# Side-chain changes in a minibinder for dTTP/UTP pyrophosphatase

The target is a bacterial dTTP/UTP pyrophosphatase: MKQHCTVILGSSSPRRKELLQAWGIDCEIMVPVEGEMLDDGDPVATVEAIAKSKMASLQRLENHVYITADTIVHADGRLLGKPSSVEHAREMIAFLSGRRHVVSTAFVVAGVGEVLRTVHTQVWMQEIPGSWINMYLERASFFDKAGGYGIQEHAGVFVEKVEGSLTNVIGLPMLELMQSLEAVGAISF

The starting binder has 67 residues: SRTERAIEAAYQFYDAVANGGPSQEKQRLYREMLRNGMDQRTISKLYQAAFDRDKEAFDRLIEEHFQ

The predicted pose of the binder on its target:
């Protein structure tokens, strides 16, 4: 794999940077201004609008490729973003317990061309006793994760099944992202 | 002063990033730094220094920006 330009990750998510680095993609972080929440209730429209708003917040240079993304967890008509407190995270995990949910990530890749993609992954959670939720929240970093959990950071014990992109659950759907980076000329195989 | 508010927000941002605080608080502090004259590239470098817990690099970035 060859990289042909500077890649800027418009995200403060360490998981997203790690995913890119694992595939040999060197990137610099540029912290986006996060846009206002869209209040339309549609998970696809919401996550796409936020990824686009993050892209619009970046002060871009020529000959650079920029990536922004947004992830939302949703189940039974409810949208779950990042928790605002420990108690909010506890309530989110309790809601997801014993339930199937969808992790939806929209990303934008912008350079000479621009690509928007949205990827969905289904996740089945085990039933999780409240004391185990408390134990998880004492050990893990959860404030920067939609739904209050990170599958890579201890919460994997709670997951029964994943259908679709596992890297999407971690933070970025890496197959689709690499296809998009190739389409805009940022990388080649 | 505007400079004092920016520096105060920057060191609160250091703590929020290094300790894994709520994203809403990190964004509030980021917006405060922008509002008080810091550019996005400087704040992104401050973020990386805070994430790495590299206080010396963070302090140097602050000093360089405000000279």
């Amino acid at each position: 794999m060859k990289q042909h330009c500077t890649v800027i990750l418009g995200s403060s998510s360490p998981r997203r940077k790690e995913l890119l680095q694992a595939w040999g993609i060197d990137c610099e972080i540029m912290v986006p201004v996060e846009g206002e929440m869209l209040d339309d209730g549609d998970p696809v429209a919401t996550v796409e609008a936020i990824a686009k708003s993050k892209m619009a917040s970046l002060q871009r240079l020529e000959n650079h490729v920029y990536i922004t993304a947004d992830t939302i967890v949703h189940a039974d008509g409810r949208l779950l973003g990042k928790p605002s407190s420990v108690e909010h995270a506890r309530e989110m995990i309790a809601f997801l317990s014993g339930r199937r949910h969808v992790v939806s990530t929209a990303f934008v890749v912008a350079g000479v061309g621009e690509v928007l993609r949205t990827v969905h992954t289904q996740v089945w959670m085990q039933e999780i006793p409240g004391s185990w939720i408390n134990m998880y929240l004492e050990r893990a970093s959860f404030f920067d994760k939609a739904g209050g959990y990170g599958i890579q950071e201890h919460a994997g014990v709670f997951v029964e099944k994943v259908e679709g992109s596992l890297t999407n659950v971690i933070g970025l759907p890496m197959l689709e992202l690499m296809q998009s980076l190739e389409a805009v000329g940022a990388i080649s195989f | 002063s505007r400079t004092e508010r920016a520096i105060e927000a920057a060191y609160q941002f250091y703590d929020a990033v290094a300790n894994g605080g709520p994203s809403q608080e990190k964004q509030r502090l980021y917006r405060e730094m922008l509002r008080n004259g810091m550019d996005q590239r400087t704040i992104s470098k401050l973020y990386q220094a805070a994430f790495d817990r590299d206080k010396e690099a963070f302090d140097r970035l602050i000093e360089e920006h405000f000279q």

The site centres on the target's Ile29 to Glu34, a strand running into a loop that offers both nonpolar side chains and exposed backbone. Around it lie target residues Ser12, Pro14, Lys17, Ser57 to Gln59, Lys82, Ser84 and Phe143. The binder meets this surface with helices 2 and 3 and the loop before helix 2.

All structures and binding effects here are computed rather than measured, and may be mistaken. Each variant changes binder residues in the best design so far, called the parent, and is compared with it.

## Glycine 21 to phenylalanine, proline 22 to methionine, glutamine 48 to phenylalanine

In the binder's loop, Gly21 grazes target Phe143 and Pro22 rests against it. Gln48, on helix 3, hydrogen-bonds to target Lys17.

Predicted binding is far weaker, and the variant has no reliable placement. Replacing glycine and proline may reshape the loop, and phenylalanine cannot keep the hydrogen bond, but these effects cannot be separated.

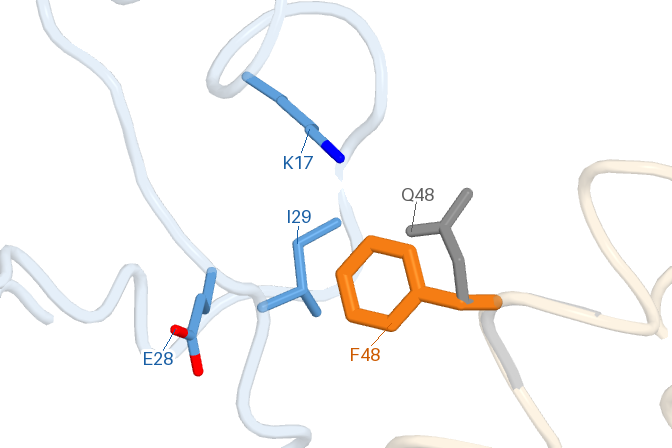
Glutamine 48 to phenylalanine is overlaid on the parent's pose, with the old side chain gray, the new one orange and target Lys17, Glu28 and Ile29 blue. Each close-up shows one of several predicted models, with close polar atoms joined by dashes; the discussion ignores those that don't recur across predictions.

## Serine 23 to methionine, arginine 41 to glutamate, alanine 57 to serine

Ser23, on helix 2, lightly touches target Lys82, Phe143 and Asp144, while Arg41, on helix 3, brushes target Met30 and Gln59. Ala57, on helix 4, makes no lasting contact.

This variant is predicted to bind much more weakly, with no dependable pose. Such faint contacts do not explain the loss, though the charge reversal at 41 may contribute.

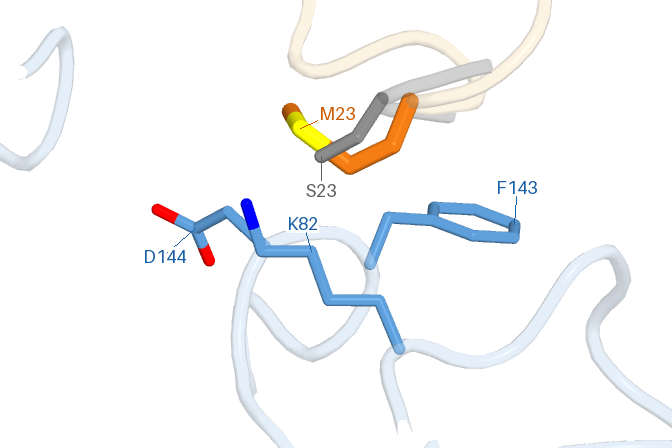
Serine 23 to methionine is overlaid on the parent's pose beside target Lys82, Phe143 and Asp144.

## Glutamine 24 to tyrosine, tyrosine 30 to aspartate, serine 44 to methionine

On helix 2, Gln24 grazes target Ser84, and Tyr30 covers target Val31, Pro32 and Val33. Ser44, on helix 3, sits against target Met30. Both Tyr30 and Ser44 hydrogen-bond to the target's Val31 backbone.

Computed binding drops sharply, leaving the placement uncertain. Aspartate probably suits the nonpolar patch poorly, and methionine may crowd the strand.

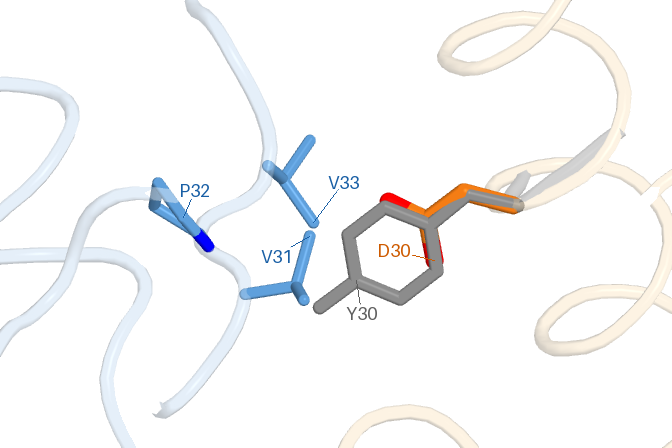
Tyrosine 30 to aspartate is overlaid on the parent's pose beside target Val31, Pro32 and Val33.

## Tyrosine 30 to phenylalanine

This change removes only the hydroxyl through which Tyr30 bonds to the target's Val31 backbone.

The variant is predicted to bind more tightly and becomes the parent. Phe30 still covers target Val31, Pro32 and Val33, suggesting that the ring is what matters. A buried hydroxyl must shed water, and its hydrogen bond may not have repaid that cost.

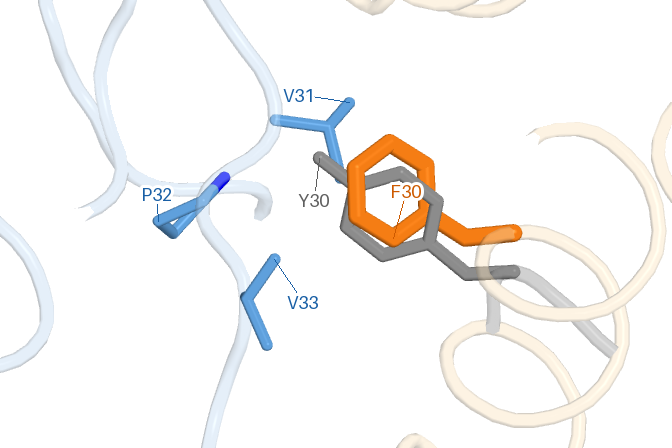
Tyrosine 30 to phenylalanine is shown with target Val31, Pro32 and Val33.

## Arginine 31 to tyrosine, leucine 34 to alanine, glutamine 48 to methionine

On helix 2, Arg31 bonds to the target's Glu34 backbone and Leu34 brushes target Val33. Binder Gln48 bonds to target Lys17.

These changes are expected to reduce affinity greatly, and no trustworthy pose emerges. Losing two polar contacts is a plausible cause, though no single change is isolated.

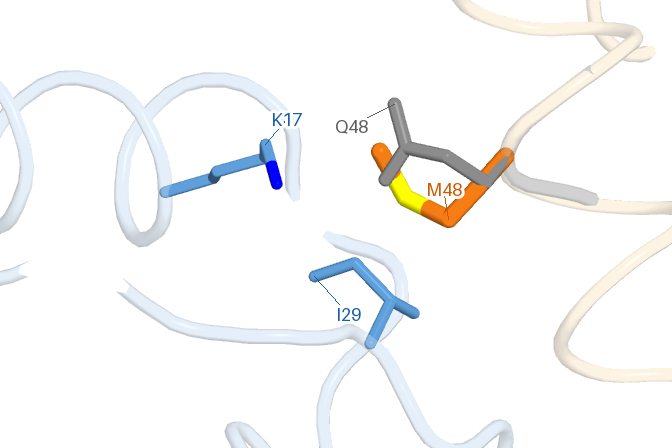
Glutamine 48 to methionine is overlaid on the parent's pose near target Lys17 and Ile29.

## Arginine 41 to lysine

In this parent, Arg41 lies against target Met30 and Leu61.

Predicted binding is far weaker, with no settled placement. Since lysine keeps the charge, arginine's longer reach or flat guanidinium group may matter, although its modest contacts hardly explain so large an effect.

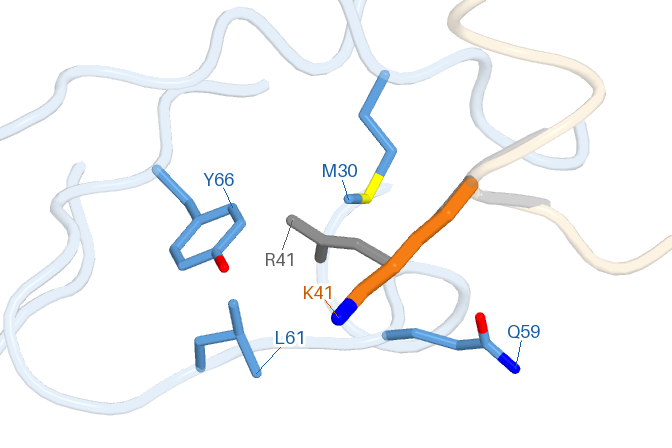
Arginine 41 to lysine is overlaid on the parent's pose near target Met30, Gln59, Leu61 and Tyr66.

## Glutamine 48 to glutamate

Gln48 hydrogen-bonds to target Lys17, and glutamate offers a similar shape with a negative charge.

Computed binding is essentially unchanged, so the parent stays. Glu48 forms a salt bridge with target Lys17 and contacts target Ile29. The cost of drawing the charges out of water may cancel their attraction.

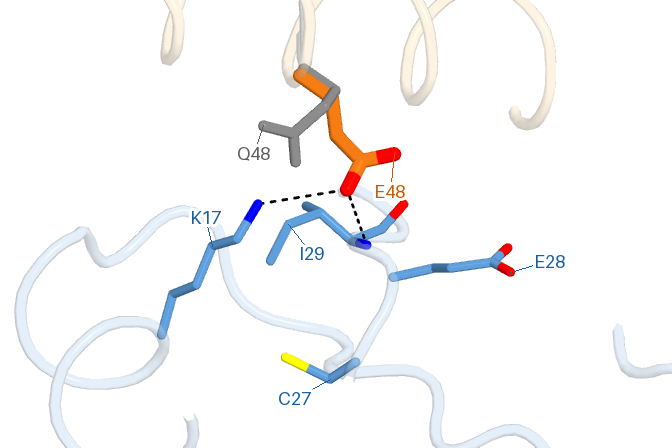
Glutamine 48 to glutamate is shown with target Lys17, Cys27, Glu28 and Ile29.

## Glutamine 24 to histidine, arginine 31 to lysine, phenylalanine 51 to tyrosine

Gln24 skims target Ser84, Arg31 bonds to the target's Glu34 backbone, and Phe51, on helix 3, rests on target Pro14.

The combination is predicted to boost binding, and all three changes carry forward. Lys31 and Tyr51 preserve the earlier contacts, His24 settles against target Ser84, and binder Ser23 gains a hydrogen bond to the target's Phe143 backbone. A closer fit at the start of helix 2 may be responsible, but no one change can take the credit.

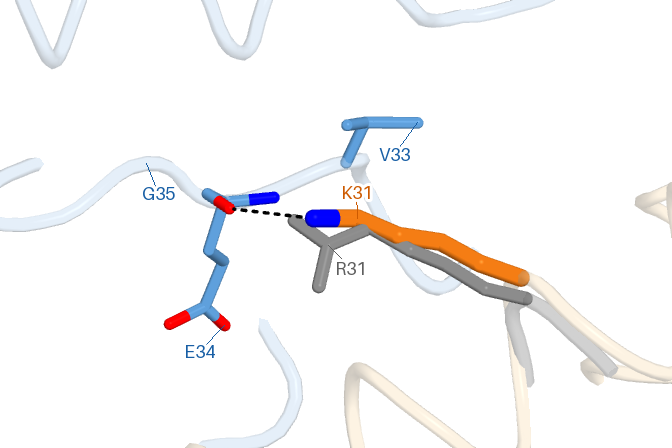
Arginine 31 to lysine is shown with target Val33, Glu34 and Gly35.

## Serine 23 to aspartate, phenylalanine 30 to histidine, lysine 31 to arginine

Ser23 and Lys31 bond to the target backbone at Phe143 and Glu34 respectively, while Phe30 covers target Val31 to Val33.

Computed binding goes down steeply. Asp23 contacts target Asp144 and forms a salt bridge with target Lys82, but also approaches the target's negatively charged Glu34. His30 loses target Pro32, while Arg31 keeps the backbone bond. Repulsion and poorer nonpolar packing probably outweigh the new bridge.

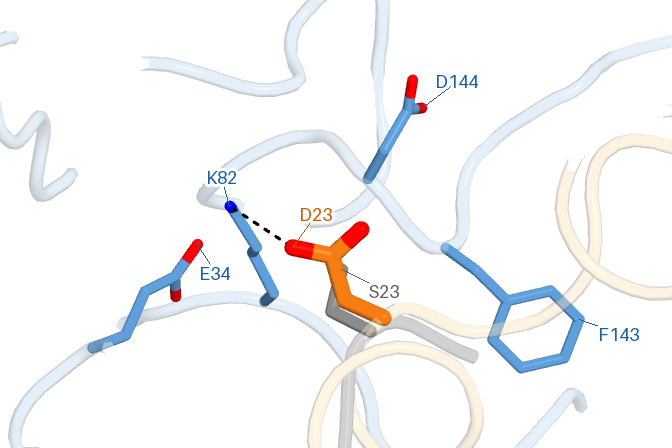
Serine 23 to aspartate is shown with target Glu34, Lys82, Phe143 and Asp144.

## Lysine 31 to proline, serine 44 to glycine, tyrosine 51 to histidine

Lys31 and Ser44 bond to the target backbone at Glu34 and Val31, and Tyr51 lies on target Pro14.

The variant is predicted to bind far more weakly and cannot be placed reliably. Proline and glycine both tend to destabilize helices, and neither can supply those side-chain hydrogen bonds.

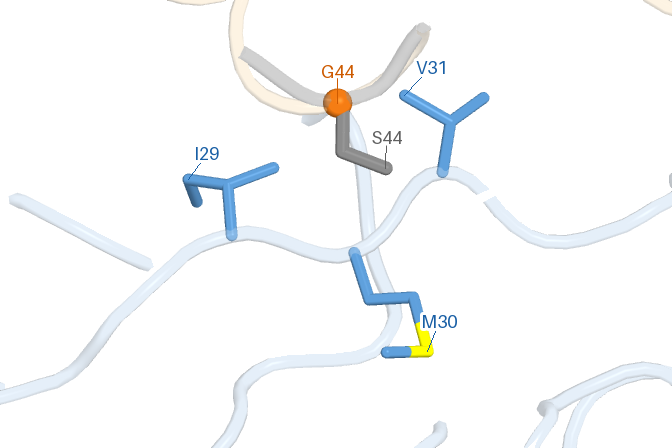
Serine 44 to glycine is overlaid on the parent's pose beside target Ile29, Met30 and Val31.

## Phenylalanine 13 to tyrosine, serine 23 to histidine, lysine 26 to glutamine

Phe13, on helix 1, and Lys26, on helix 2, make no persistent target contact. Ser23 bonds to the target's Phe143 backbone.

These changes are expected to enhance affinity, and the variant becomes the parent. His23 trades the backbone bond for packing and hydrogen bonds with target Glu34 and Lys82. Tyr13 just reaches target Val31, and Gln26 stays clear. Histidine can both donate and accept hydrogen bonds, which likely suits these oppositely charged neighbours, though its contribution is not isolated.

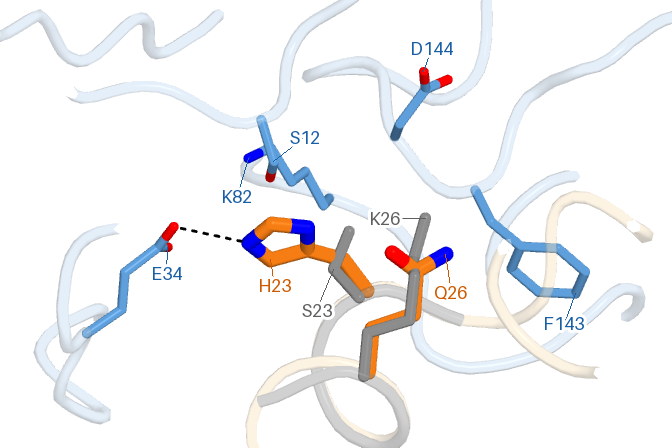
Serine 23 to histidine and lysine 26 to glutamine are shown with target Ser12, Glu34, Lys82, Phe143 and Asp144.

## Leucine 34 to isoleucine

Binder Leu34 makes only glancing contact with target Val33.

Predicted binding is weaker. Ile34 loses even that contact, and its branching next to the backbone may fit helix 2 less well.

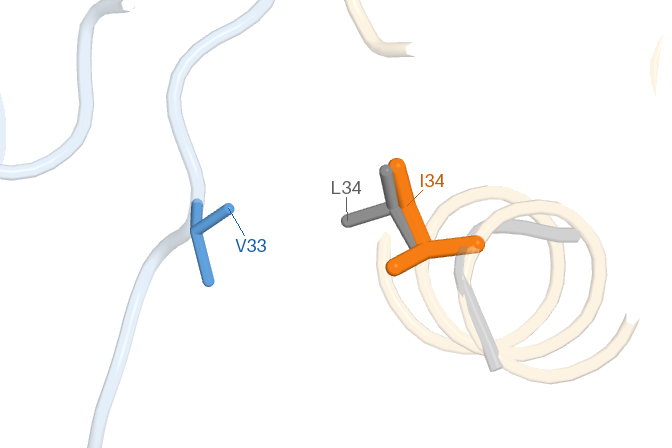
Leucine 34 to isoleucine is shown with target Val33.

## Glutamine 40 to serine, arginine 41 to methionine, glutamine 48 to leucine

Gln40, on helix 3, nestles against target Met30 and Leu58 and bonds to the target backbone at Val31, Ser57 and Gln59. Arg41 brushes target Met30, Gln59 and Leu61, and Gln48 bonds to target Lys17.

Together the changes are predicted to diminish binding severely, leaving no credible pose. Serine is probably too short to replace glutamine, and the other two changes also remove polar groups.

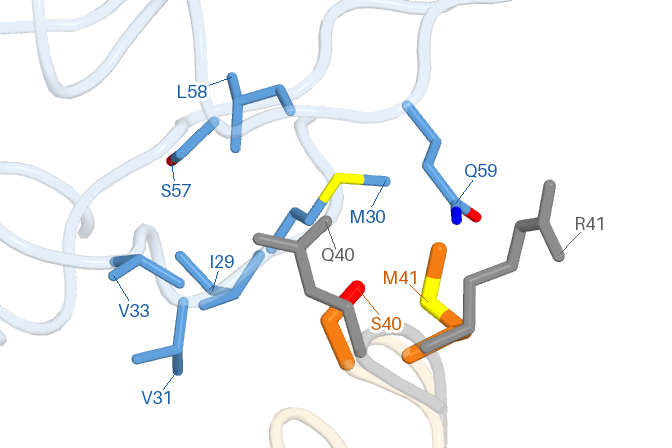
Glutamine 40 to serine and arginine 41 to methionine are shown with target residues including Met30, Val31 and Ser57 to Gln59.

## Proline 22 to leucine, lysine 31 to arginine, aspartate 39 to asparagine

Pro22 rests on target Phe143, Lys31 bonds to the target's Glu34 backbone, and Asp39, in a binder loop, grazes target Gln59.

Computed binding goes down. Leu22 contacts target Ser84 as well as Phe143, but Arg31 scarcely reaches target Glu34 and Asn39 loses contact. The binder's unchanged Gln27 also loses its hydrogen bonds to the target backbone at Pro32 and Glu34, suggesting that helix 2 sits less well.

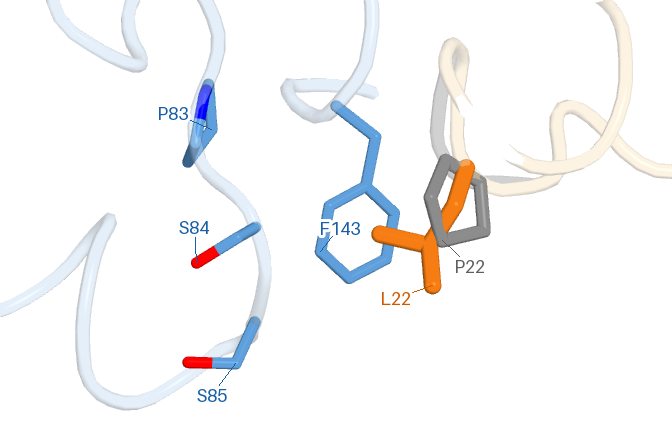
Proline 22 to leucine is shown with target Pro83, Ser84, Ser85 and Phe143.

## Glutamine 40 to asparagine

Gln40 links the target backbone at Val31 with that at Ser57 and Gln59. Asparagine carries the same amide on a chain one carbon shorter.

Predicted binding is much weaker. Asn40 keeps only the Val31 bond and no longer lies against target Met30 or Leu58, so reach appears essential here.

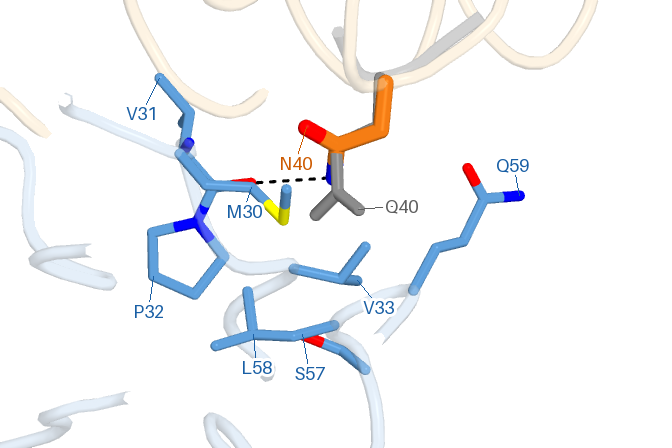
Glutamine 40 to asparagine is shown with target Met30 to Val33 and Ser57 to Gln59.

## Phenylalanine 30 to leucine, lysine 31 to leucine, aspartate 39 to serine

Phe30 covers target Val31 to Val33, Lys31 bonds to the target's Glu34 backbone, and Asp39 skims target Gln59.

This set is expected to reduce affinity substantially. The binder shifts, bringing Leu30 onto target Ser84 and Phe143 and Leu31 onto target Lys82, with Ser39 out of contact. Binder Pro22 and His24 lose their packing, and His23 its bond to target Lys82. The ring and the backbone bond probably helped hold helix 2 in register.

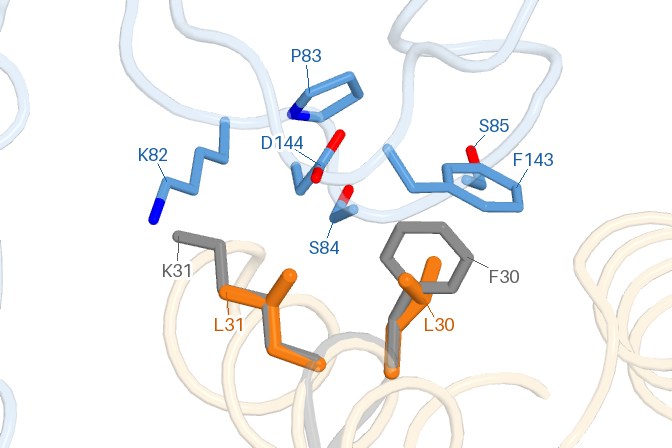
Phenylalanine 30 to leucine and lysine 31 to leucine are shown near target Lys82, Ser84 and Phe143, with the parent overlaid on the new pose.

## The resulting design and the target's preferences

The best design is the variant that introduces Tyr13, His23 and Gln26 while inheriting His24, Phe30, Lys31 and Tyr51. It is predicted to bind far more tightly than the starting binder, with a confidently modelled interface.

Its sequence is: SRTERAIEAAYQYYDAVANGGPHHEQQRLFKEMLRNGMDQRTISKLYQAAYDRDKEAFDRLIEEHFQ

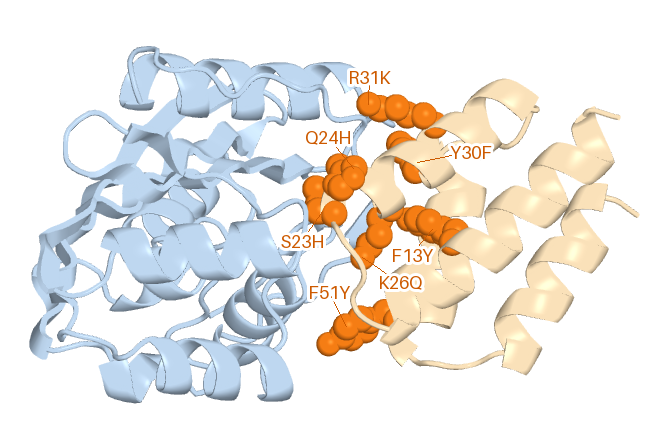
The final complex shows the target in pale blue and the binder in pale orange, with side chains that differ from the start as orange spheres.

The predictions favor a binder whose side chains hydrogen-bond to the target's exposed backbone. Glutamine's full length at binder position 40 has the clearest support, while Gln27, Lys31, the small Ser44 and Tyr47 supply further bonds. Tyr47, which reaches the target's Ser12 backbone, and Gln27 are never varied, so their importance is inferred from contacts.

The favored packing puts phenylalanine at 30 over target Val31 to Val33, phenylalanine or tyrosine at 51 on target Pro14, and proline at 22 on target Phe143. At the edges, the predictions favor arginine at 41 and leucine at 34, accept glutamine or glutamate at 48, and support histidines at 23 and 24 as parts of combined changes.

They disfavor shortening position 40 and, on the less direct evidence of combined changes, polar or nonaromatic residues at 30, a negative charge beside target Glu34, nonpolar residues facing target Lys17, and helix breakers in the contact helices. Even a conservative swap can greatly weaken predicted binding, so reach and shape deserve as much attention as chemical class.